Scientist: The target is endolysin, with this sequence: MEMSSNGINMLKGFEGCRLAAYQDSVGVWTIGYGWTQPVNDVPVGKGMTITQETADSLLCSGLVQYEKGVTGLVKVTINQNQFDALVDFAYNLGVKALEGSTLLKKLNAGDYAGAAAEFPKWNKAGGKVLPGLVKRREAERTLFLA

The starting minibinder is: QPKIELTEELRQDFFRLLVKRMRRMNEEVAGYSPEELREAAERAIEEAAYAEDLEEAYEILDEKLAEFLQQ

Backbone model:
């Protein structure tokens, strides 16, 4: 199963896009939708620019591992909306975060409503509830329940 | 005794998450060099290995980052 265009558009809205390379807080060169790997075999670095078309292509290629991660972890039937929500969760928080989550445990036990209730619990950074993470978890939960 | 094995994959997932969190904390990180932030992230990751399970590990990561940034 692959993330739908609706799911991808939701993810893009939360990730933001930079077409000129920049360094993150720890000095890692980053471009596009948080891309840190080579672009056409050239490491991301000072002065690199890409088109929006390239940023979208890199995002789609980078989603494959998260789509496969979600597919490998989910042991029950899920629809496209639920898949999209889980891929966005895994992209934002990590496939390992999903793997270790009570969300996944409830989902794999067939408790879809209980799994949906777990999304809001993942809303902190630096010990604080962040409005941007609250919004993202709510969008994921709404989509999961849709 | 650490309960969680810090495989390279898990370290990278933890590190990626901490960097994403710091991106949302502009005021809190502004007083630190990239090197100081990377070292703090690595220390938080090592401490998360003492969690009972992965869900607790993610809580510890966030707690240790917050403790560093409040110095």
């Amino acid at each position: 199963m692959e993330m739908s265009s609706n799911g991808i558009n939701m993810l893009k809205g939360f990730e933001g896009c930079r077409l000129a390379a920049y360094q993150d807080s720890v000095g890692v060169w980053t471009i596009g939708y948080g891309w840190t790997q080579p672009v056409n075999d050239v490491p991301v670095g000072k002065g690199m620019t890409i088109t929006q078309e390239t940023a979208d292509s890199l995002l789609c290629s980078g989603l494959v591992q998260y789509e496969k991660g979600v597919t490998g972890l989910v042991k029950v039937t899920i629809n496209q909306n639920q898949f999209d929500a889980l891929v966005d969760f895994a992209y934002n928080l990590g496939v390992k975060a999903l793997e270790g989550s009570t969300l996944l445990k409830k989902l794999n036990a067939g408790d879809y409503a209980g799994a949906a209730a777990e999304f809001p619990k993942w809303n902190k950074a630096g010990g604080k509830v962040l409005p941007g993470l609250v919004k993202r978890r709510e969008a994921e939960r709404t989509l999961f329940l849709a | 005794q650490p309960k969680i094995e810090l495989t390279e994959e898990l370290r990278q997932d933890f590190f990626r998450l901490l960097v994403k969190r710091m991106r949302r904390m502009n005021e809190e990180v502004a007083g630190y060099s990239p090197e100081e932030l990377r070292e703090a992230a690595e220390r938080a990751i090592e401490e998360a290995a003492y969690a009972e399970d992965l869900e607790e590990a993610y809580e510890i990561l966030d707690e240790k980052l917050a403790e560093f940034l409040q110095q």

All structures and binding outcomes discussed here are computed predictions, not measurements.

Does R38P compromise recognition of the target?

Colleague: Yes, predicted recognition is badly compromised. Binder Arg38, in helix 3, rests against target Val26, and the mutant has no reliable bound arrangement. Proline lacks a backbone amide hydrogen, so it probably disrupts the helix. The start remains the parent sequence.

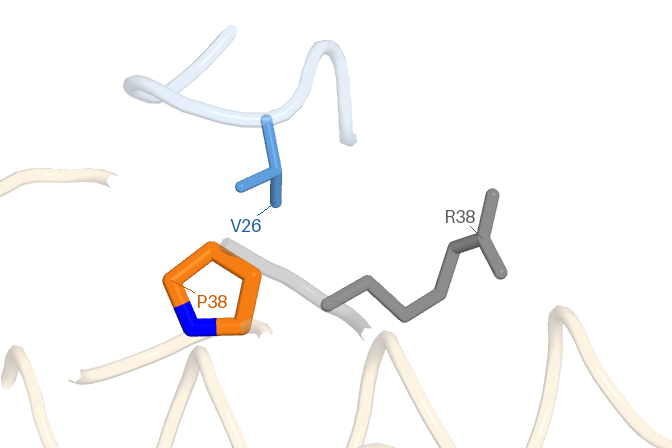
R38P beside target Val26, with the old side chain gray, the new one orange and target residues blue. These views use one predicted model apiece and draw its polar contacts as dashes; a bond that most other predictions lack is treated as absent in the text.

Scientist: Assess whether K20L damages binding.

Colleague: It does; predicted binding suffers. Binder Lys20, in helix 1, forms a salt bridge with target Glu15, though it also lies near the target's positive Arg136. Leucine cannot keep that bridge, but the mutant's placement is too uncertain to establish the cause. Lysine stays.

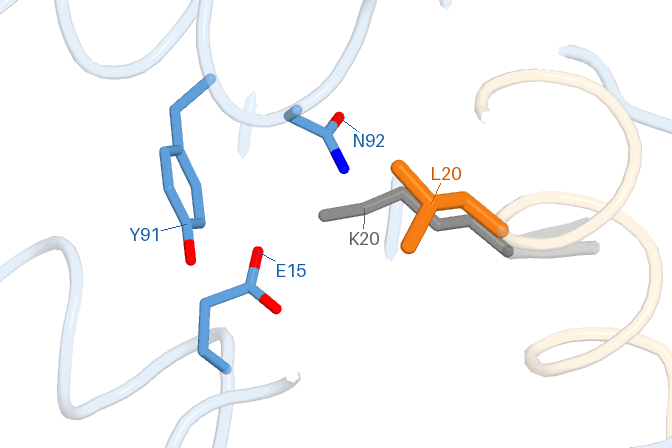
K20L with target Glu15, Tyr91 and Asn92.

Scientist: Suppose someone swaps in E55K. Is that an upgrade?

Colleague: No, a predicted downgrade. Binder Glu55, in helix 4, hydrogen-bonds to target Thr102, including its backbone, and leans on target Trp122. Lysine might seem a better neighbor for target Glu118, yet no convincing complex emerges. Glutamate stays, and its ability to accept hydrogen bonds may be what matters.

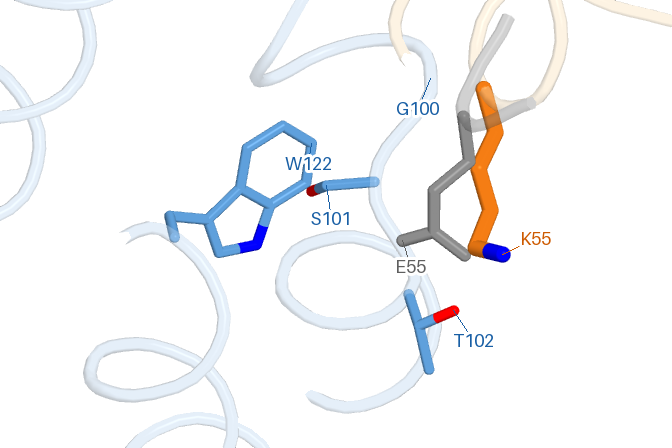
E55K with target Gly100, Ser101, Thr102 and Trp122.

Scientist: Suppose E59F is present. Does this become a poorer binder?

Colleague: No, a far better one, as modelled. Binder Glu59, in helix 4, has no lasting target contact, whereas phenylalanine lies against target Lys121 and Trp122, probably burying nonpolar surface. Elsewhere, binder Met22 reaches target Ser25, while binder Asp62 loses a hydrogen bond to target Gly127. E59F joins the parent sequence.

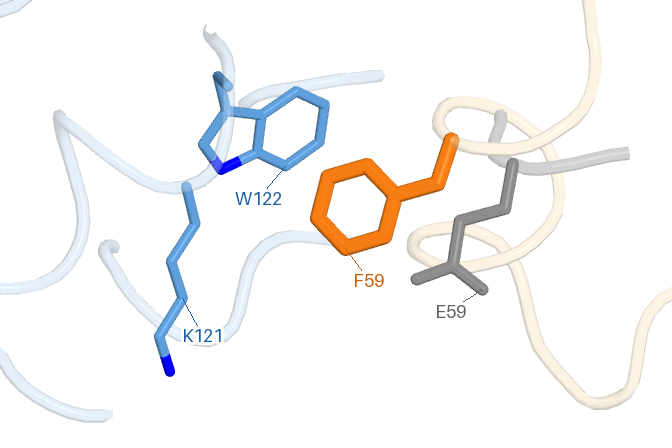
E59F with target Lys121 and Trp122.

Scientist: Can E63Y be regarded as beneficial for engaging the target?

Colleague: No, it is predicted to be strongly detrimental. Binder Glu63, in helix 4, touches target Gly127, while tyrosine finds no consistent partner. Binder Asp62 regains its bond to that glycine, but binder Asp13 loses one to the target's Lys96 backbone. This glycine-rich loop may offer the ring nowhere to settle. Glutamate stays.

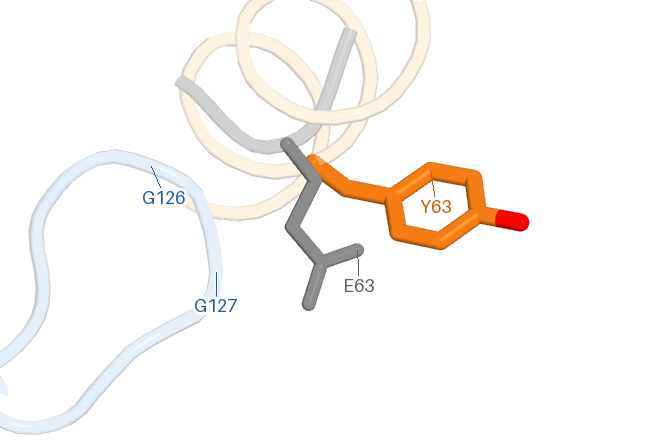
E63Y with target Gly126 and Gly127.

Scientist: Do E55R and D62S together compromise recognition?

Colleague: Yes, severely, in the predictions. In the parent sequence, these helix 4 carboxylates hydrogen-bond to target Thr102 and Gly126, respectively. The mutant cannot be placed with confidence. Losing both anchors is a plausible cause, though their shares cannot be separated. Neither mutation is kept.

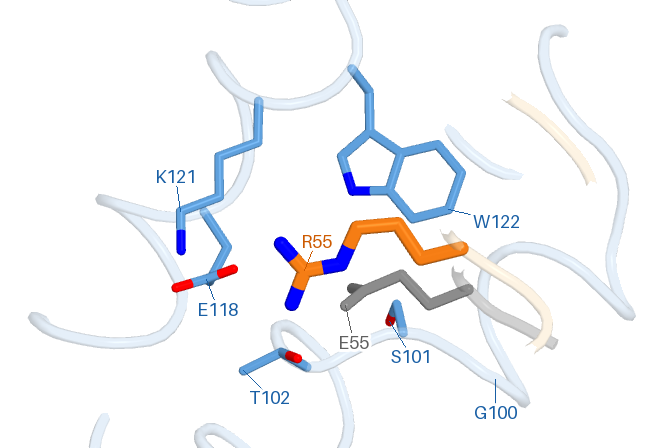
E55R, overlaid on the parent's pose, with target Thr102, Glu118, Lys121 and Trp122.

Scientist: Assess whether R38M with E55L damages binding.

Colleague: It does; modelled binding suffers greatly, with no dependable complex. Binder Arg38 only grazes target Val26 in this parent, whereas binder Glu55 makes hydrogen bonds to target Thr102 that leucine's side chain cannot. That suggests an explanation without isolating either mutation. Both are dropped.

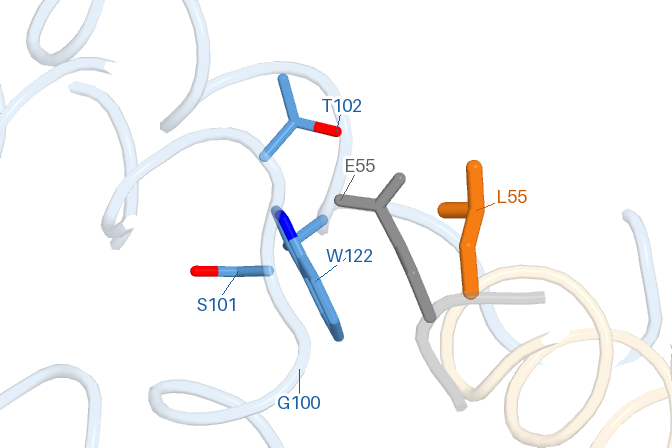
E55L, overlaid on the parent's pose, with target Gly100, Ser101, Thr102 and Trp122.

Scientist: Suppose someone swaps in D13E and R38V. Is that an upgrade?

Colleague: No, the prediction is more of a wash. Binder Asp13, in helix 1, hydrogen-bonds to the target's Lys96 backbone. The longer glutamate keeps that bond, adds one to target Val95 and touches target Gly94. Binder Val38 sits against target Val26. The extra contacts bring no clear net benefit, so the parent sequence stands.

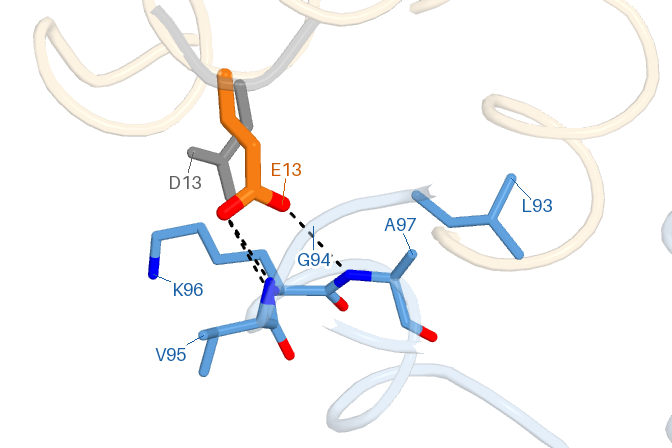
D13E with target Gly94, Val95 and Lys96.

Scientist: Suppose L10W is present. Does that make a poorer binder?

Colleague: Yes, a much poorer one is expected. Binder Leu10, in helix 1, nestles against target Lys96, and with tryptophan the binding geometry is unresolved. The large indole may not fit against this target helix. Leucine stays.

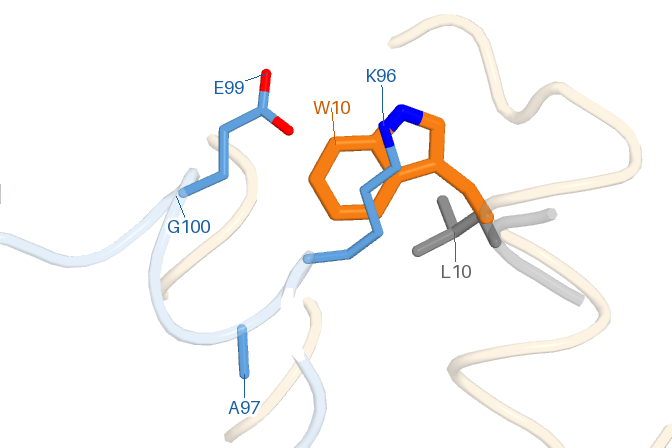
L10W with target Lys96, Ala97, Glu99 and Gly100.

Scientist: Can D13H with V19Y be regarded as beneficial?

Colleague: No, the pair is computed to be very detrimental. In helix 1, binder Asp13 bonds to target Lys96, and binder Val19 touches target Asp24 and Val26. The mutant has no trustworthy placement. A lost hydrogen bond, crowding by tyrosine, or both could be responsible. Neither mutation carries forward.

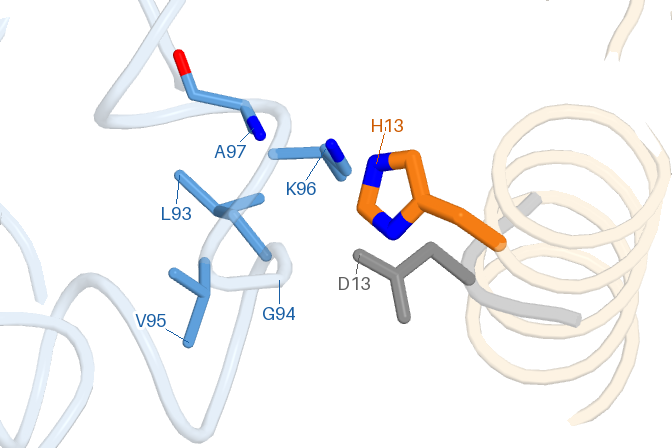
D13H with target Gly94, Val95 and Lys96.

Scientist: Does L17K compromise recognition?

Colleague: Yes, predicted recognition falls sharply. Binder Leu17, in helix 1, makes a hydrophobic contact with target Leu93, while the mutant settles into no clear complex. Burying a charge against that nonpolar side chain is probably costly. The parent sequence is unchanged.

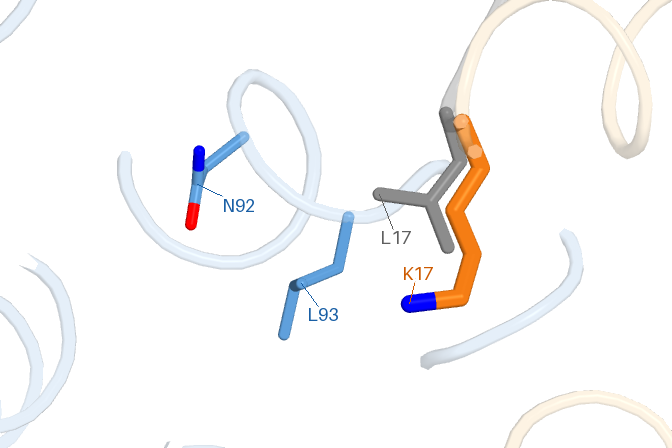
L17K with target Asn92 and Leu93.

Scientist: Assess whether L17F damages binding.

Colleague: It doesn't; predicted binding improves. Like leucine, phenylalanine meets target Leu93, and its broader face may cover the patch better. Binder Met25 regains contact with target Ala125, and binder Asp62 its hydrogen bond to target Gly127, although binder Val19 leaves target Asp24. L17F joins E59F in the parent sequence.

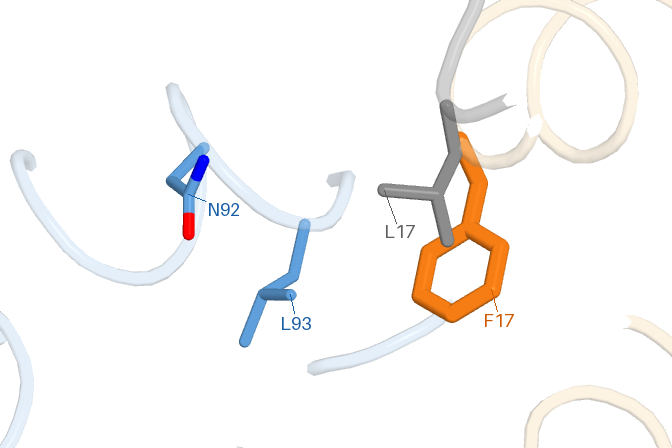
L17F with target Asn92 and Leu93.

Scientist: Suppose someone swaps in R24K. Is that an upgrade?

Colleague: No, more of a wash, as modelled. Binder Arg24, in helix 1, lies along target Leu130 and Leu133, near the like charge of target Arg136. Lysine keeps only the first contact and is no longer close to that charge, so reduced packing may offset reduced repulsion. The mutation is not kept.

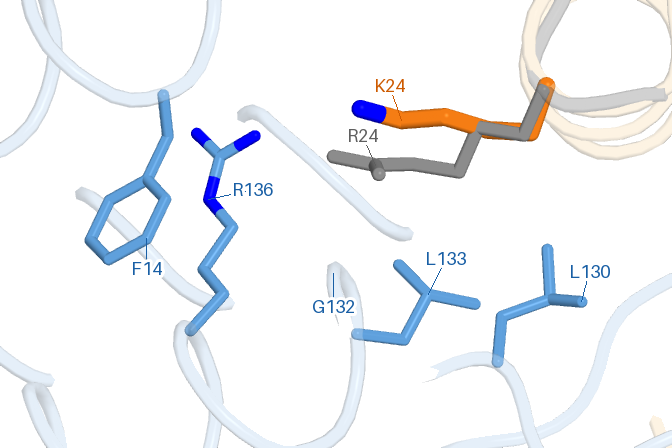
R24K with target Leu130, Leu133 and Arg136.

Scientist: Suppose P34F is present. Does this become a poorer binder?

Colleague: No, it is predicted to be about as good as before. Binder Pro34, in helix 3, touches target Val26. Phenylalanine also reaches target Gln23, Ser25 and Gly27, and the contacts don't explain why that fails to help. Proline stays.

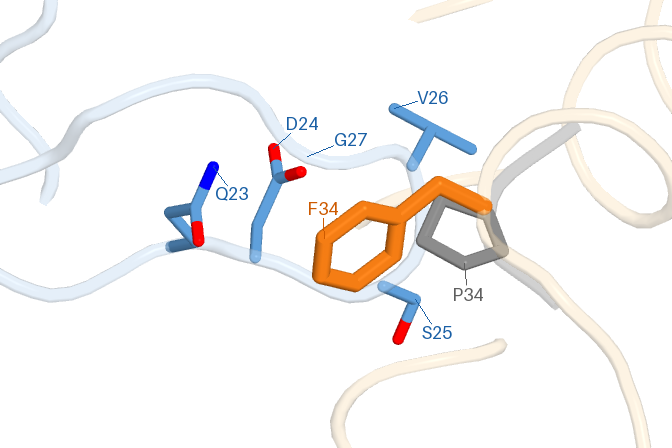
P34F with target Gln23, Ser25, Val26 and Gly27.

Scientist: Can K20M be regarded as beneficial?

Colleague: No, it is inconsequential in the predictions. Binder Lys20 pairs with target Glu15 and rests on target Asn92; methionine merely brushes these and target Tyr91. The salt bridge therefore looks dispensable here. Leucine's earlier setback may reflect its branched shape or the different parent sequence. Lysine stays.

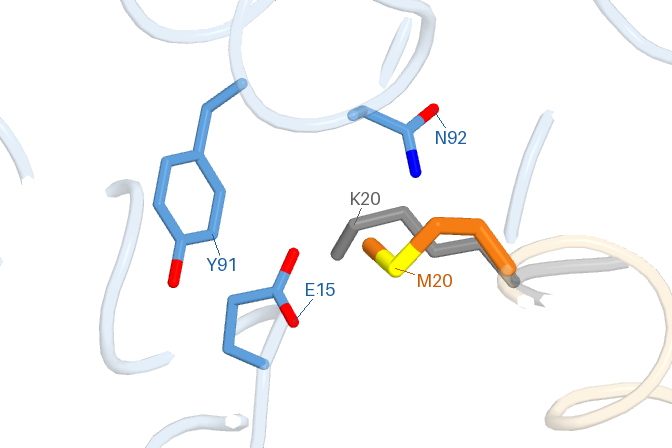
K20M with target Glu15, Tyr91 and Asn92.

Scientist: Do D13A and R24E together compromise recognition?

Colleague: No, predicted recognition improves. Binder Asp13 touches target Gly94 and Lys96, and alanine keeps only the latter. Binder Glu24 keeps target Leu133, gives up target Leu130 and removes a positive charge near target Arg136. Binder Arg21 loses a hydrogen bond to the target's Lys124 backbone. Relieved repulsion could explain the gain, but neither mutation appears alone. Both are kept.

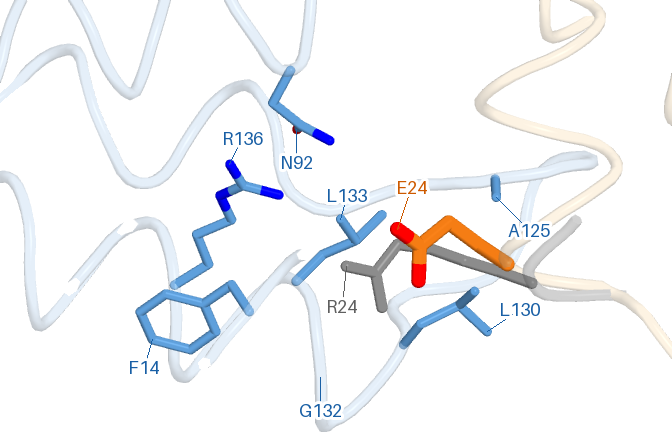
R24E with target Leu130, Leu133 and Arg136.

Scientist: Which design ranks best overall?

Colleague: The one carrying D13A, L17F, R24E and E59F. It is predicted to bind far better than the start, with a confidently modelled interface. Its sequence is: QPKIELTEELRQAFFRFLVKRMREMNEEVAGYSPEELREAAERAIEEAAYAEDLEEAYFILDEKLAEFLQQ

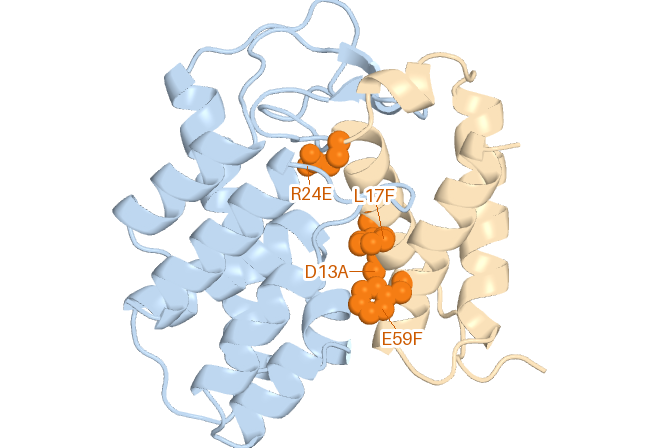
The final complex, with the target pale blue, the binder pale orange and side chains that differ from the start as orange spheres.

Scientist: What does this target want from a binder?

Colleague: The predictions favor an interface carried mainly by binder helices 1 and 4. Aromatic rings suit binder position 17, against target Leu93, and position 59, against target Trp122, which binder Tyr58 also touches. Hydrogen-bond acceptors appear to suit the target's loops: binder Glu55 for target Thr102 and, less certainly, binder Asp62 for target Gly126 and Gly127. A small residue at binder position 13 and an acidic one at 24 are favored as a pair.

The binder tolerates methionine at 20, phenylalanine at 34 and, alongside D13E, valine at 38, without predicted gain. The predictions argue against proline at 38, tryptophan at 10, lysine at 17, leucine at 20, tyrosine at 63, D13H with V19Y, and every tested replacement of binder Glu55.